User: My target is a putative quinol monooxygenase from Rubritalea, possibly just one domain of it.

Target sequence: MRLAVVVARFCEHKKLDMIAKKINLRAEVGCADALAALLVFMVEESKPEPGCVEYVLYQQKEEPEEFFLIEVWESGEHLEAHKQTAHFAQFKEKAPALVASKSSEELNHFL

Starting nanobody: DVQLQASGGGSVQAGGSLRLSCVASQNIETFLLMGWYRQVPGSQRERVALIVLGLAFYAGSVEGRFTISRDNAKNSIYLQMNNLKPEDSAVYYCRALSRNEYWGQGTQVTVSS

Backbone model:
Amino acid sequence: MRLAVVVARFCEHKKLDMIAKKINLRAEVGCADALAALLVFMVEESKPEPGCVEYVLYQQKEEPEEFFLIEVWESGEHLEAHKQTAHFAQFKEKAPALVASKSSEELNHFL
Amino acid sequence: DVQLQASGGGSVQAGGSLRLSCVASQNIETFLLMGWYRQVPGSQRERVALIVLGLAFYAGSVEGRFTISRDNAKNSIYLQMNNLKPEDSAVYYCRALSRNEYWGQGTQVTVSS
Repeated sequence: MRLAVVVARFCEHKKLDMIAKKINLRAEVGCADALAALLVFMVEESKPEPGCVEYVLYQQKEEPEEFFLIEVWESGEHLEAHKQTAHFAQFKEKAPALVASKSSEELNHFL
Repeated sequence: DVQLQASGGGSVQAGGSLRLSCVASQNIETFLLMGWYRQVPGSQRERVALIVLGLAFYAGSVEGRFTISRDNAKNSIYLQMNNLKPEDSAVYYCRALSRNEYWGQGTQVTVSS
């Protein structure tokens, strides 16, 4: 039973480390195109990062000010490294003028 | 099929200027993104400047010195490179992204001390 317990804890530990998030963003009035550009830039810069499993952007078809981003990271450490990147710093600098509201939801990643 | 032709590279002394051009074989207004990347032998390509939905984004190392621009009538993007430094020496590639990714052939930029 000792080996089975070690194996189970190892598998559970790997599952618990993965981070999946949905980021909802609404553009300020007249800023939808600029926000789209900033978010597309973030997708292209973030996809090659270590531990980036998913980084996908959607815009609501009928509501062009409404966007959401699906992020999946292999671990919290990878997500923290993402927050230290130059492109994340550019996002933090530019987004306040473009974003009217932002919210975040944690997700279960089933794949 | 989209083809990208990059040109305008060359040798200059530090402090000099060059202008790169990239001509697409098709209408560039339909691309989500176009831009310039550079590569030094033994390193990965790094982003230099992008136009994304009409807005420009720059690597920190070139901001204030390089300017990316677009001319839709000529299906072209340009990179004006001012105050060049030896660290800017690389092969420069243009890129276009839609549902597919397209790369041009590189153009060499060499900046001497």

Where does the nanobody sit?

Model: On a helical surface, where target A34, A36, A37, L38, V40 and F41 form a hydrophobic patch beside acidic E44 and E45. Numbering each chain sequentially, binder L32 and several CDR2 residues cover the patch, while binder R47 and R95 form salt bridges with E45 and E44, respectively. All structures and binding effects here are predictions from modelled interfaces, not measurements.

User: For the first round, would ordering E29S+V52I+S98G give me a better binder?

Model: Yes, a better one is predicted, and it becomes the template. In CDR2, I52 keeps valine's contacts with target A37 and V40 and also reaches F41, while binder F57 loses target K94 and binder L97 loosens from E44. Positions 29 and 98 make no lasting contact. Isoleucine's extra carbon may fill the patch better, though its effect isn't isolated.

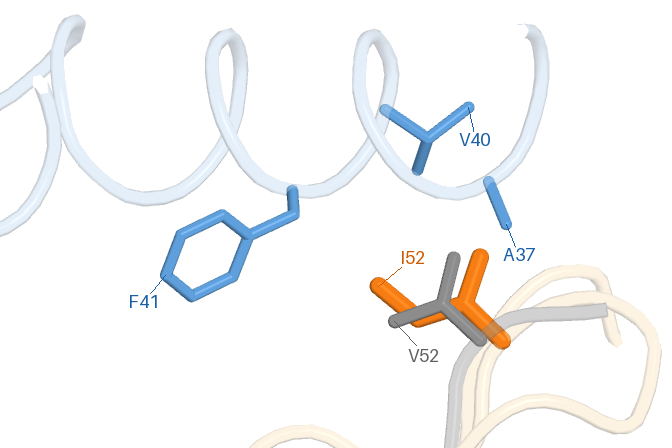
V52I beside target A37, V40 and F41, with the old side chain gray, the new one orange and target residues blue. Here and below, any dashes link polar atoms that lie close in one sampled model; the text goes by what most predictions agree on, which may be fewer bonds.

User: Is L33F+I52R+L97H going to bind worse?

Model: Yes, far worse in the prediction, with no reliable pose. Binder L33 and L97 border target E44, while I52 lies on the hydrophobic patch, where arginine's charge is plausibly costly to bury.

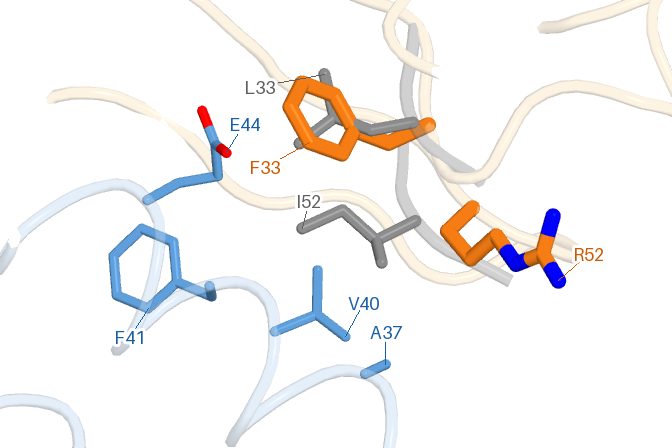
I52R and L33F overlaid on the template's pose, near target A37, V40, F41 and E44.

User: Identify the impact of L32F+L53G+R95N+L97Q on binding strength.

Model: Predicted strength drops sharply, and the binder's placement becomes uncertain. Glycine removes the side chain covering target A36 and A37, asparagine cannot form a salt bridge with E44, and phenylalanine may crowd V40. Any of these could contribute.

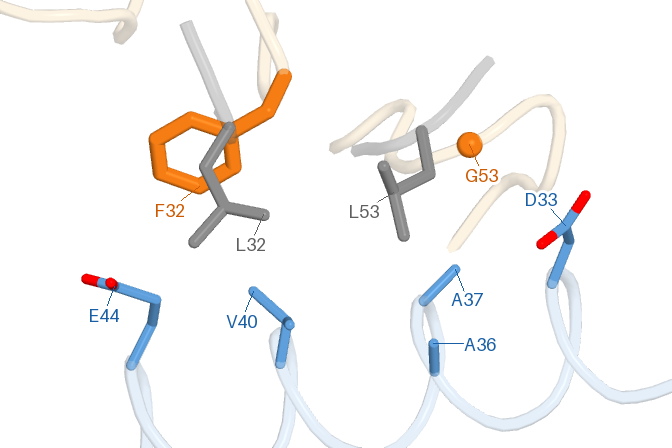
L53G and L32F near target D33, A36, A37, V40 and E44.

User: Evaluate I52T+R95T+L97M: better, worse or equivalent?

Model: Much worse, as modelled, with no dependable docking. Threonine at 52 brings a hydroxyl to the greasy surface of target A37, V40 and F41, and at 95 it removes the charge that pairs with E44.

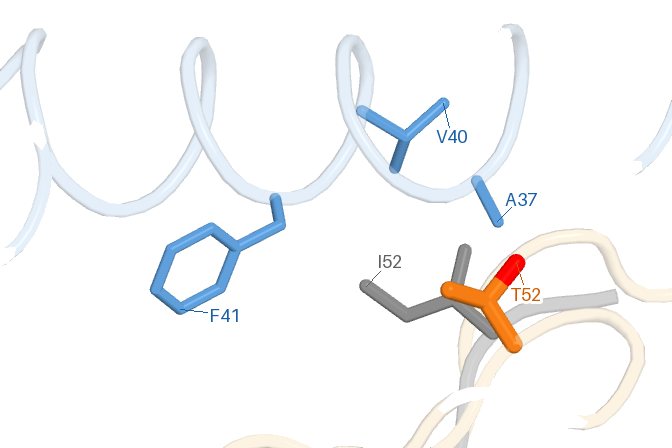
I52T beside target A37, V40 and F41.

User: How does G54K+L55E+A56I alter the interaction?

Model: The predicted interaction is enhanced, making this the new template. All these edits lie in CDR2. E55 rests against target A34 and A37 just as leucine does, presumably through its aliphatic stem, and positions 54 and 56 have no steady contact either way. The contacts don't explain the gain.

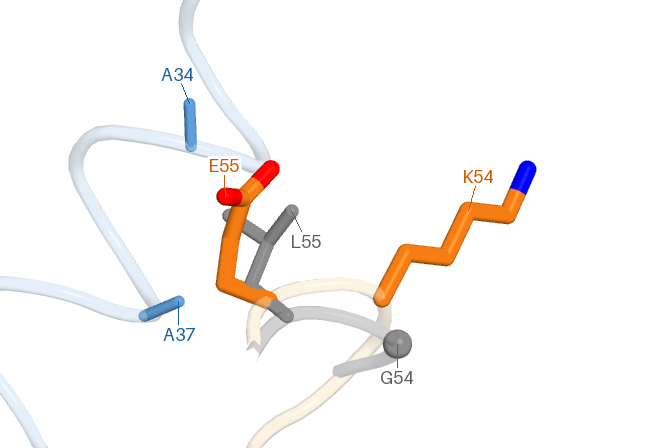
L55E and G54K near target A34 and A37.

User: Can you tell me how binding shifts, if at all, with L33W+L53I+F57W?

Model: Predicted binding shifts steeply downward, leaving no trustworthy pose. In the template, L33 grazes target E44, L53 meets D33, A36 and A37, and F57 nestles against A37, L38 and F41. The tryptophans may be too bulky, but the edits can't be separated.

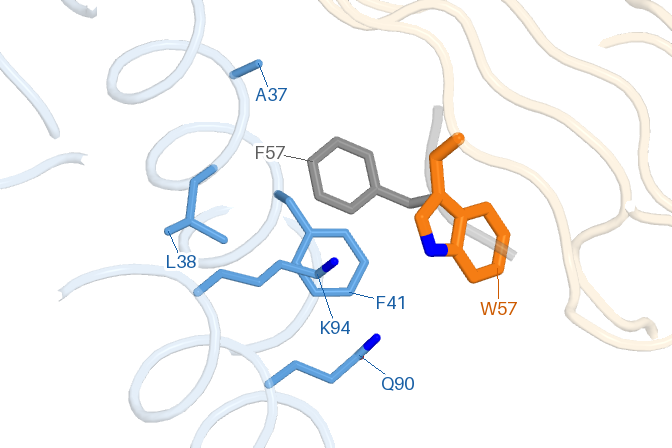
F57W near target A37, L38, F41, Q90 and K94.

User: Would ordering L32E+I52P+E55Q+L97P improve on the template?

Model: No, expect a far worse binder, which the model cannot place with confidence. Glutamate puts charge where binder L32 meets target V40, and the prolines could distort CDR2 and CDR3, including the stretch facing F41.

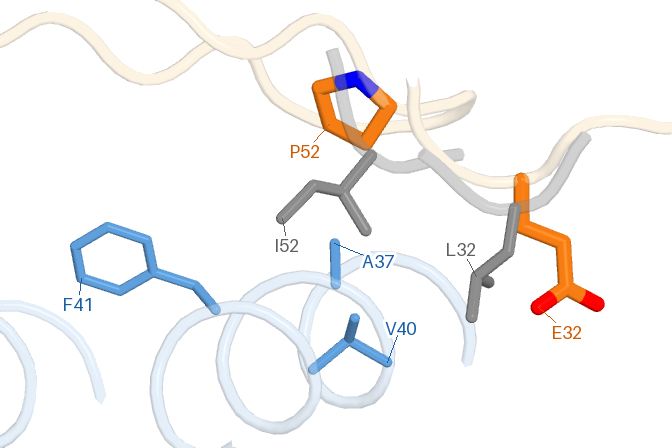
I52P and L32E overlaid on the template's pose, near target A37, V40 and F41.

User: Will L32W+I52F+E55D+F57R bind worse?

Model: Yes, it is predicted to be much worse, in a shifted pose. Binder W32 spreads over target A36, A37 and V40, and D55 gains a hydrogen bond to Q90 and a salt bridge with K94. However, binder F52 and R57 keep only target F41. The new polar contacts apparently don't compensate for disrupted hydrophobic packing.

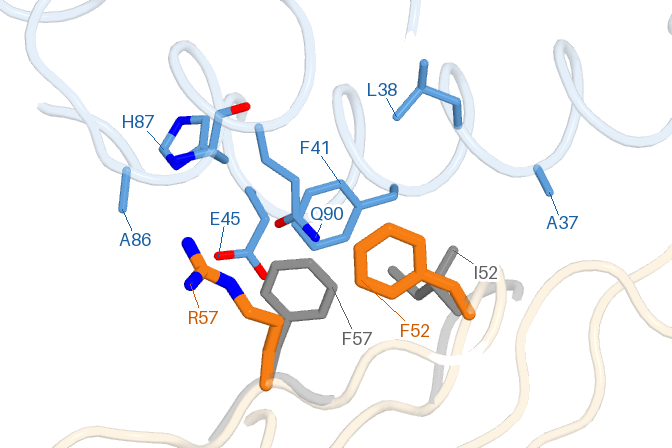
F57R and I52F, with the old binder overlaid on the new pose, near target A37, L38, F41 and Q90.

User: What impact does R99D+N100G+E101D have?

Model: Computed binding strength is essentially unaffected, so the template stays. These CDR3 positions make no steady target contact before or after, which probably explains why added negative charge matters little.

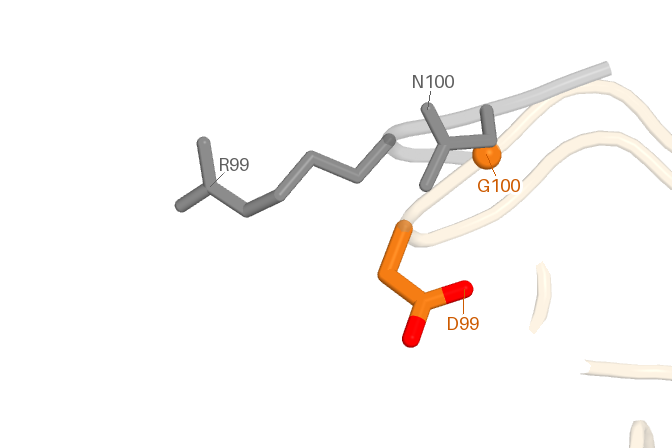
R99D and N100G, with no target residue close enough to draw.

User: Is I52M+R95L+L97P better, worse or equivalent?

Model: Far worse by prediction, without a credible pose. Methionine stays hydrophobic but is floppier than isoleucine against target A37, V40 and F41. Leucine forfeits the salt bridge to E44, and proline may bend CDR3 nearby.

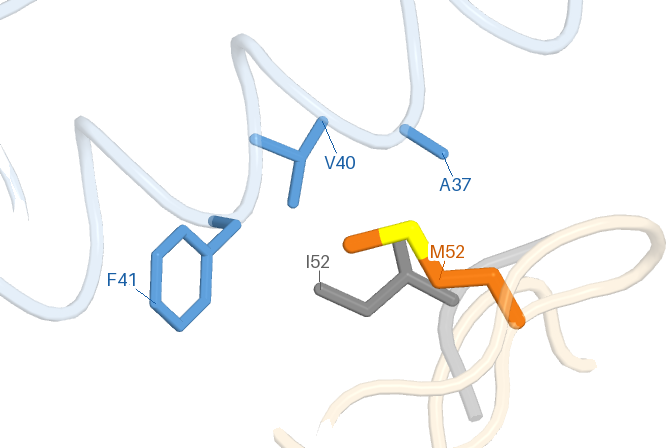
I52M overlaid on the template's pose, near target A37, V40 and F41.

User: State how L32V+Y58S+R95H alters the interaction.

Model: The modelled interaction is greatly diminished, and the pose is unresolved. Valine may fall short of target V40, while binder Y58 only brushes Q90 in the template. Histidine, shorter than arginine and mostly neutral, is probably a poor partner for target E44.

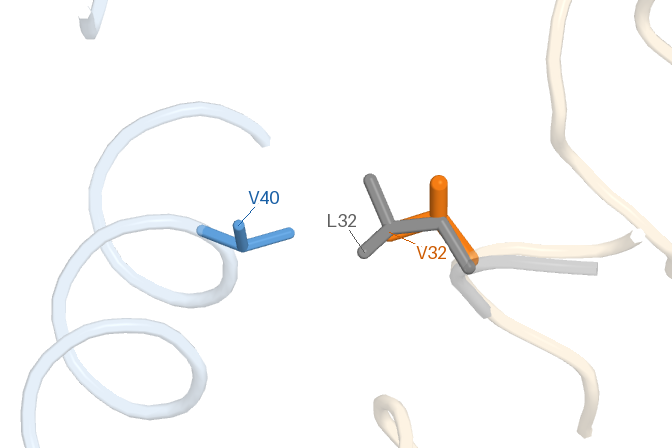
L32V overlaid on the template's pose, beside target V40.

User: Which way, if any, does binding shift with L53N+F57L+L97I?

Model: Strongly downward in the prediction, with no convincing placement. Binder R95 is retained, so keeping it isn't enough. Asparagine brings a polar group to target A36 and A37, and leucine lacks the ring that lies against L38 and F41.

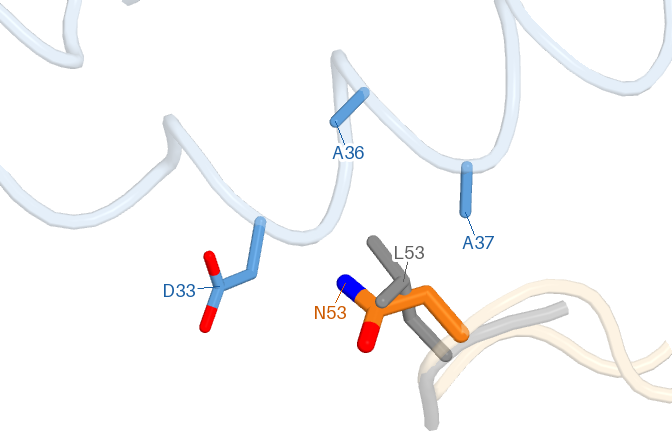
L53N overlaid on the template's pose, near target D33, A36 and A37.

User: Would L33H+L53Y+F57M+L97Y be a better binder to order?

Model: No, it is predicted to be far worse, and its docking is uncertain. Rings replace the leucines beside target E44 and over A36 and A37, possibly crowding them, while position 57 loses its ring beside target F41.

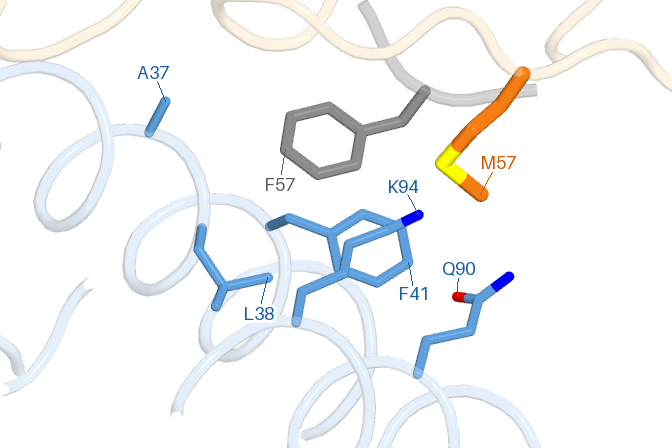
F57M near target A37, L38, F41, Q90 and K94.

User: Is M34I+R99D+N100G+E101D going to bind worse?

Model: No, about equally in the model, and the template is unchanged. Binder position 34, in CDR1, makes no lasting target contact with either side chain, like the CDR3 positions edited alongside it.

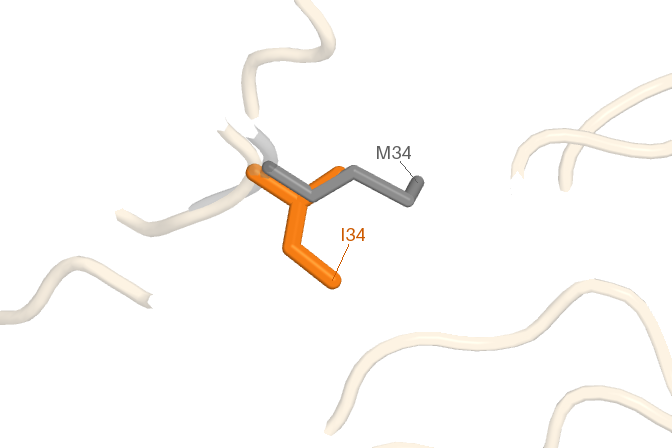
M34I, with no target residue near enough to show.

User: Identify the impact of M34T+L53I+N100G+E101D.

Model: Predicted binding strength increases, and this becomes the template. Only position 53 touches the target, meeting D33, A36 and A37 before and after. Isoleucine's branching might suit that shallow surface, but the contacts don't account for the gain, and M34T or the CDR3 edits could contribute. This also suggests the tryptophans were the trouble when L53I appeared earlier.

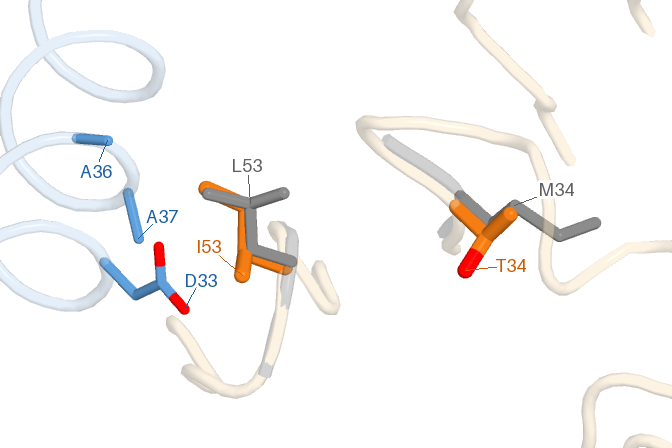
L53I and M34T, shown with target D33, A36 and A37.

User: How does E55Y+F57L+R95M compare?

Model: It is a much worse binder by prediction, docking differently. Binder Y55 leaves target A34 and A37 for V40 and E44, hydrogen-bonding to the latter. Binder L57 and M95 hold no steady contact, so both the aromatic packing and the salt bridge are gone.

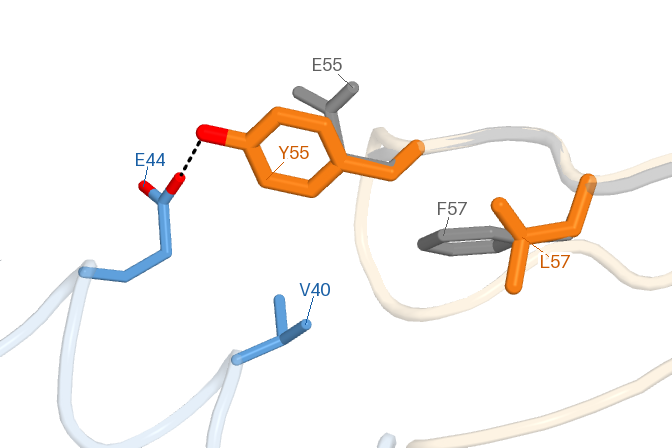
E55Y and F57L, with the old binder overlaid on the new pose, near target V40 and E44.

User: What does I53V+F57D+R95K do to the interaction?

Model: It is predicted to weaken severely, with no reliable arrangement. Lysine keeps the charge facing target E44, and valine only trims position 53. Aspartate against hydrophobic target L38 and F41 seems the likeliest problem, though it isn't tested alone.

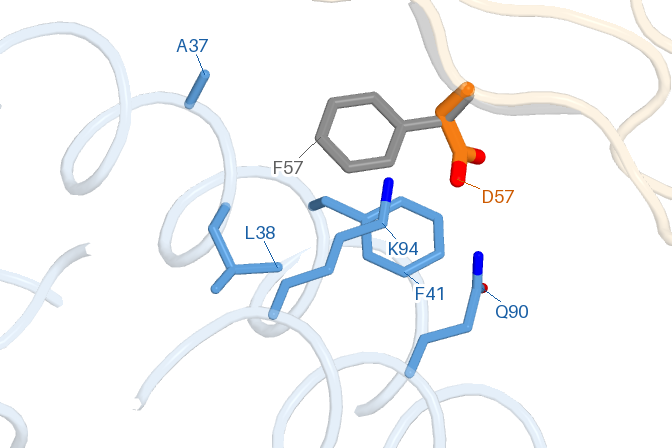
F57D overlaid on the template's pose, near target A37, L38 and F41.

User: Does binding shift with L32W+L33F+F57L+L97D?

Model: It shifts far downward in the model, and the pose is in doubt. CDR1 gains bulk beside target V40 and E44, and position 57 again loses its ring. Aspartate replaces a leucine lying against E44, probably adding repulsion.

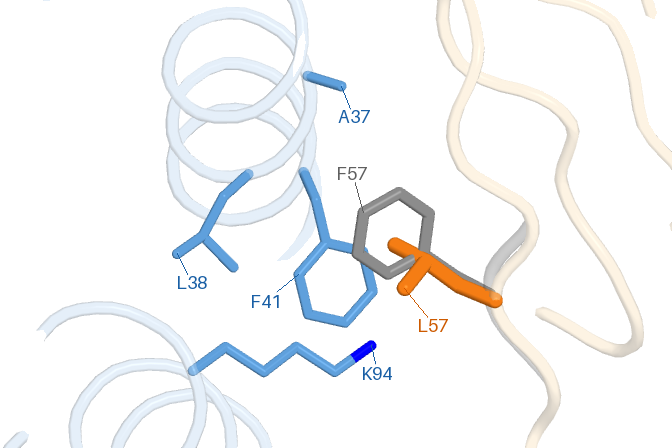
F57L overlaid on the template's pose, near target A37, L38 and F41.

User: Which design is best overall?

Model: The one carrying E29S+M34T+V52I+L53I+G54K+L55E+A56I+S98G+N100G+E101D. It is predicted to bind far better than the start, with a confidently modelled interface.

Final sequence: DVQLQASGGGSVQAGGSLRLSCVASQNISTFLLTGWYRQVPGSQRERVALIIIKEIFYAGSVEGRFTISRDNAKNSIYLQMNNLKPEDSAVYYCRALGRGDYWGQGTQVTVSS

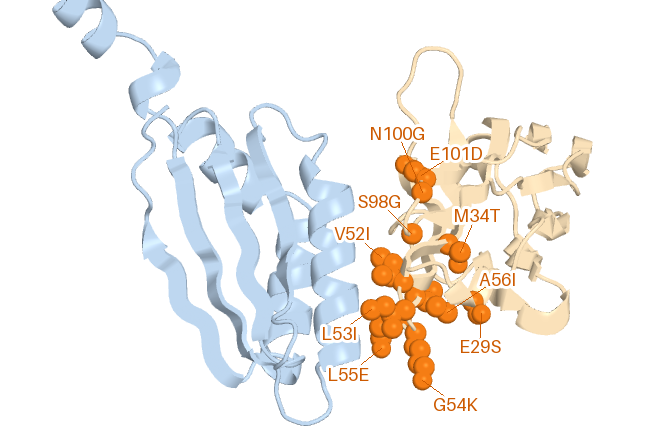
The final complex, with the target pale blue, the binder pale orange and side chains differing from the start as orange spheres.

User: So what does this target want from a binder?

Model: The predictions favor closely fitted hydrophobic side chains on the helical patch: binder L32 on target V40, I52 across A37, V40 and F41, I53 over D33, A36 and A37, and aromatic F57 against A37, L38 and F41. Binder position 55, beside target A34 and A37, accepts glutamate. At the acidic edge, they favor binder R47 paired with target E45, and R95 paired with E44, with L97 alongside.

They disfavor combinations that put charge, polarity or larger rings at binder positions 32, 52, 53 and 57, or prolines in the contacting loops. Every variant replacing F57 or R95 fares far worse, though always with other edits present, so individual blame remains an inference. Binder positions 34 and 99 to 101, away from the interface, appear more tolerant.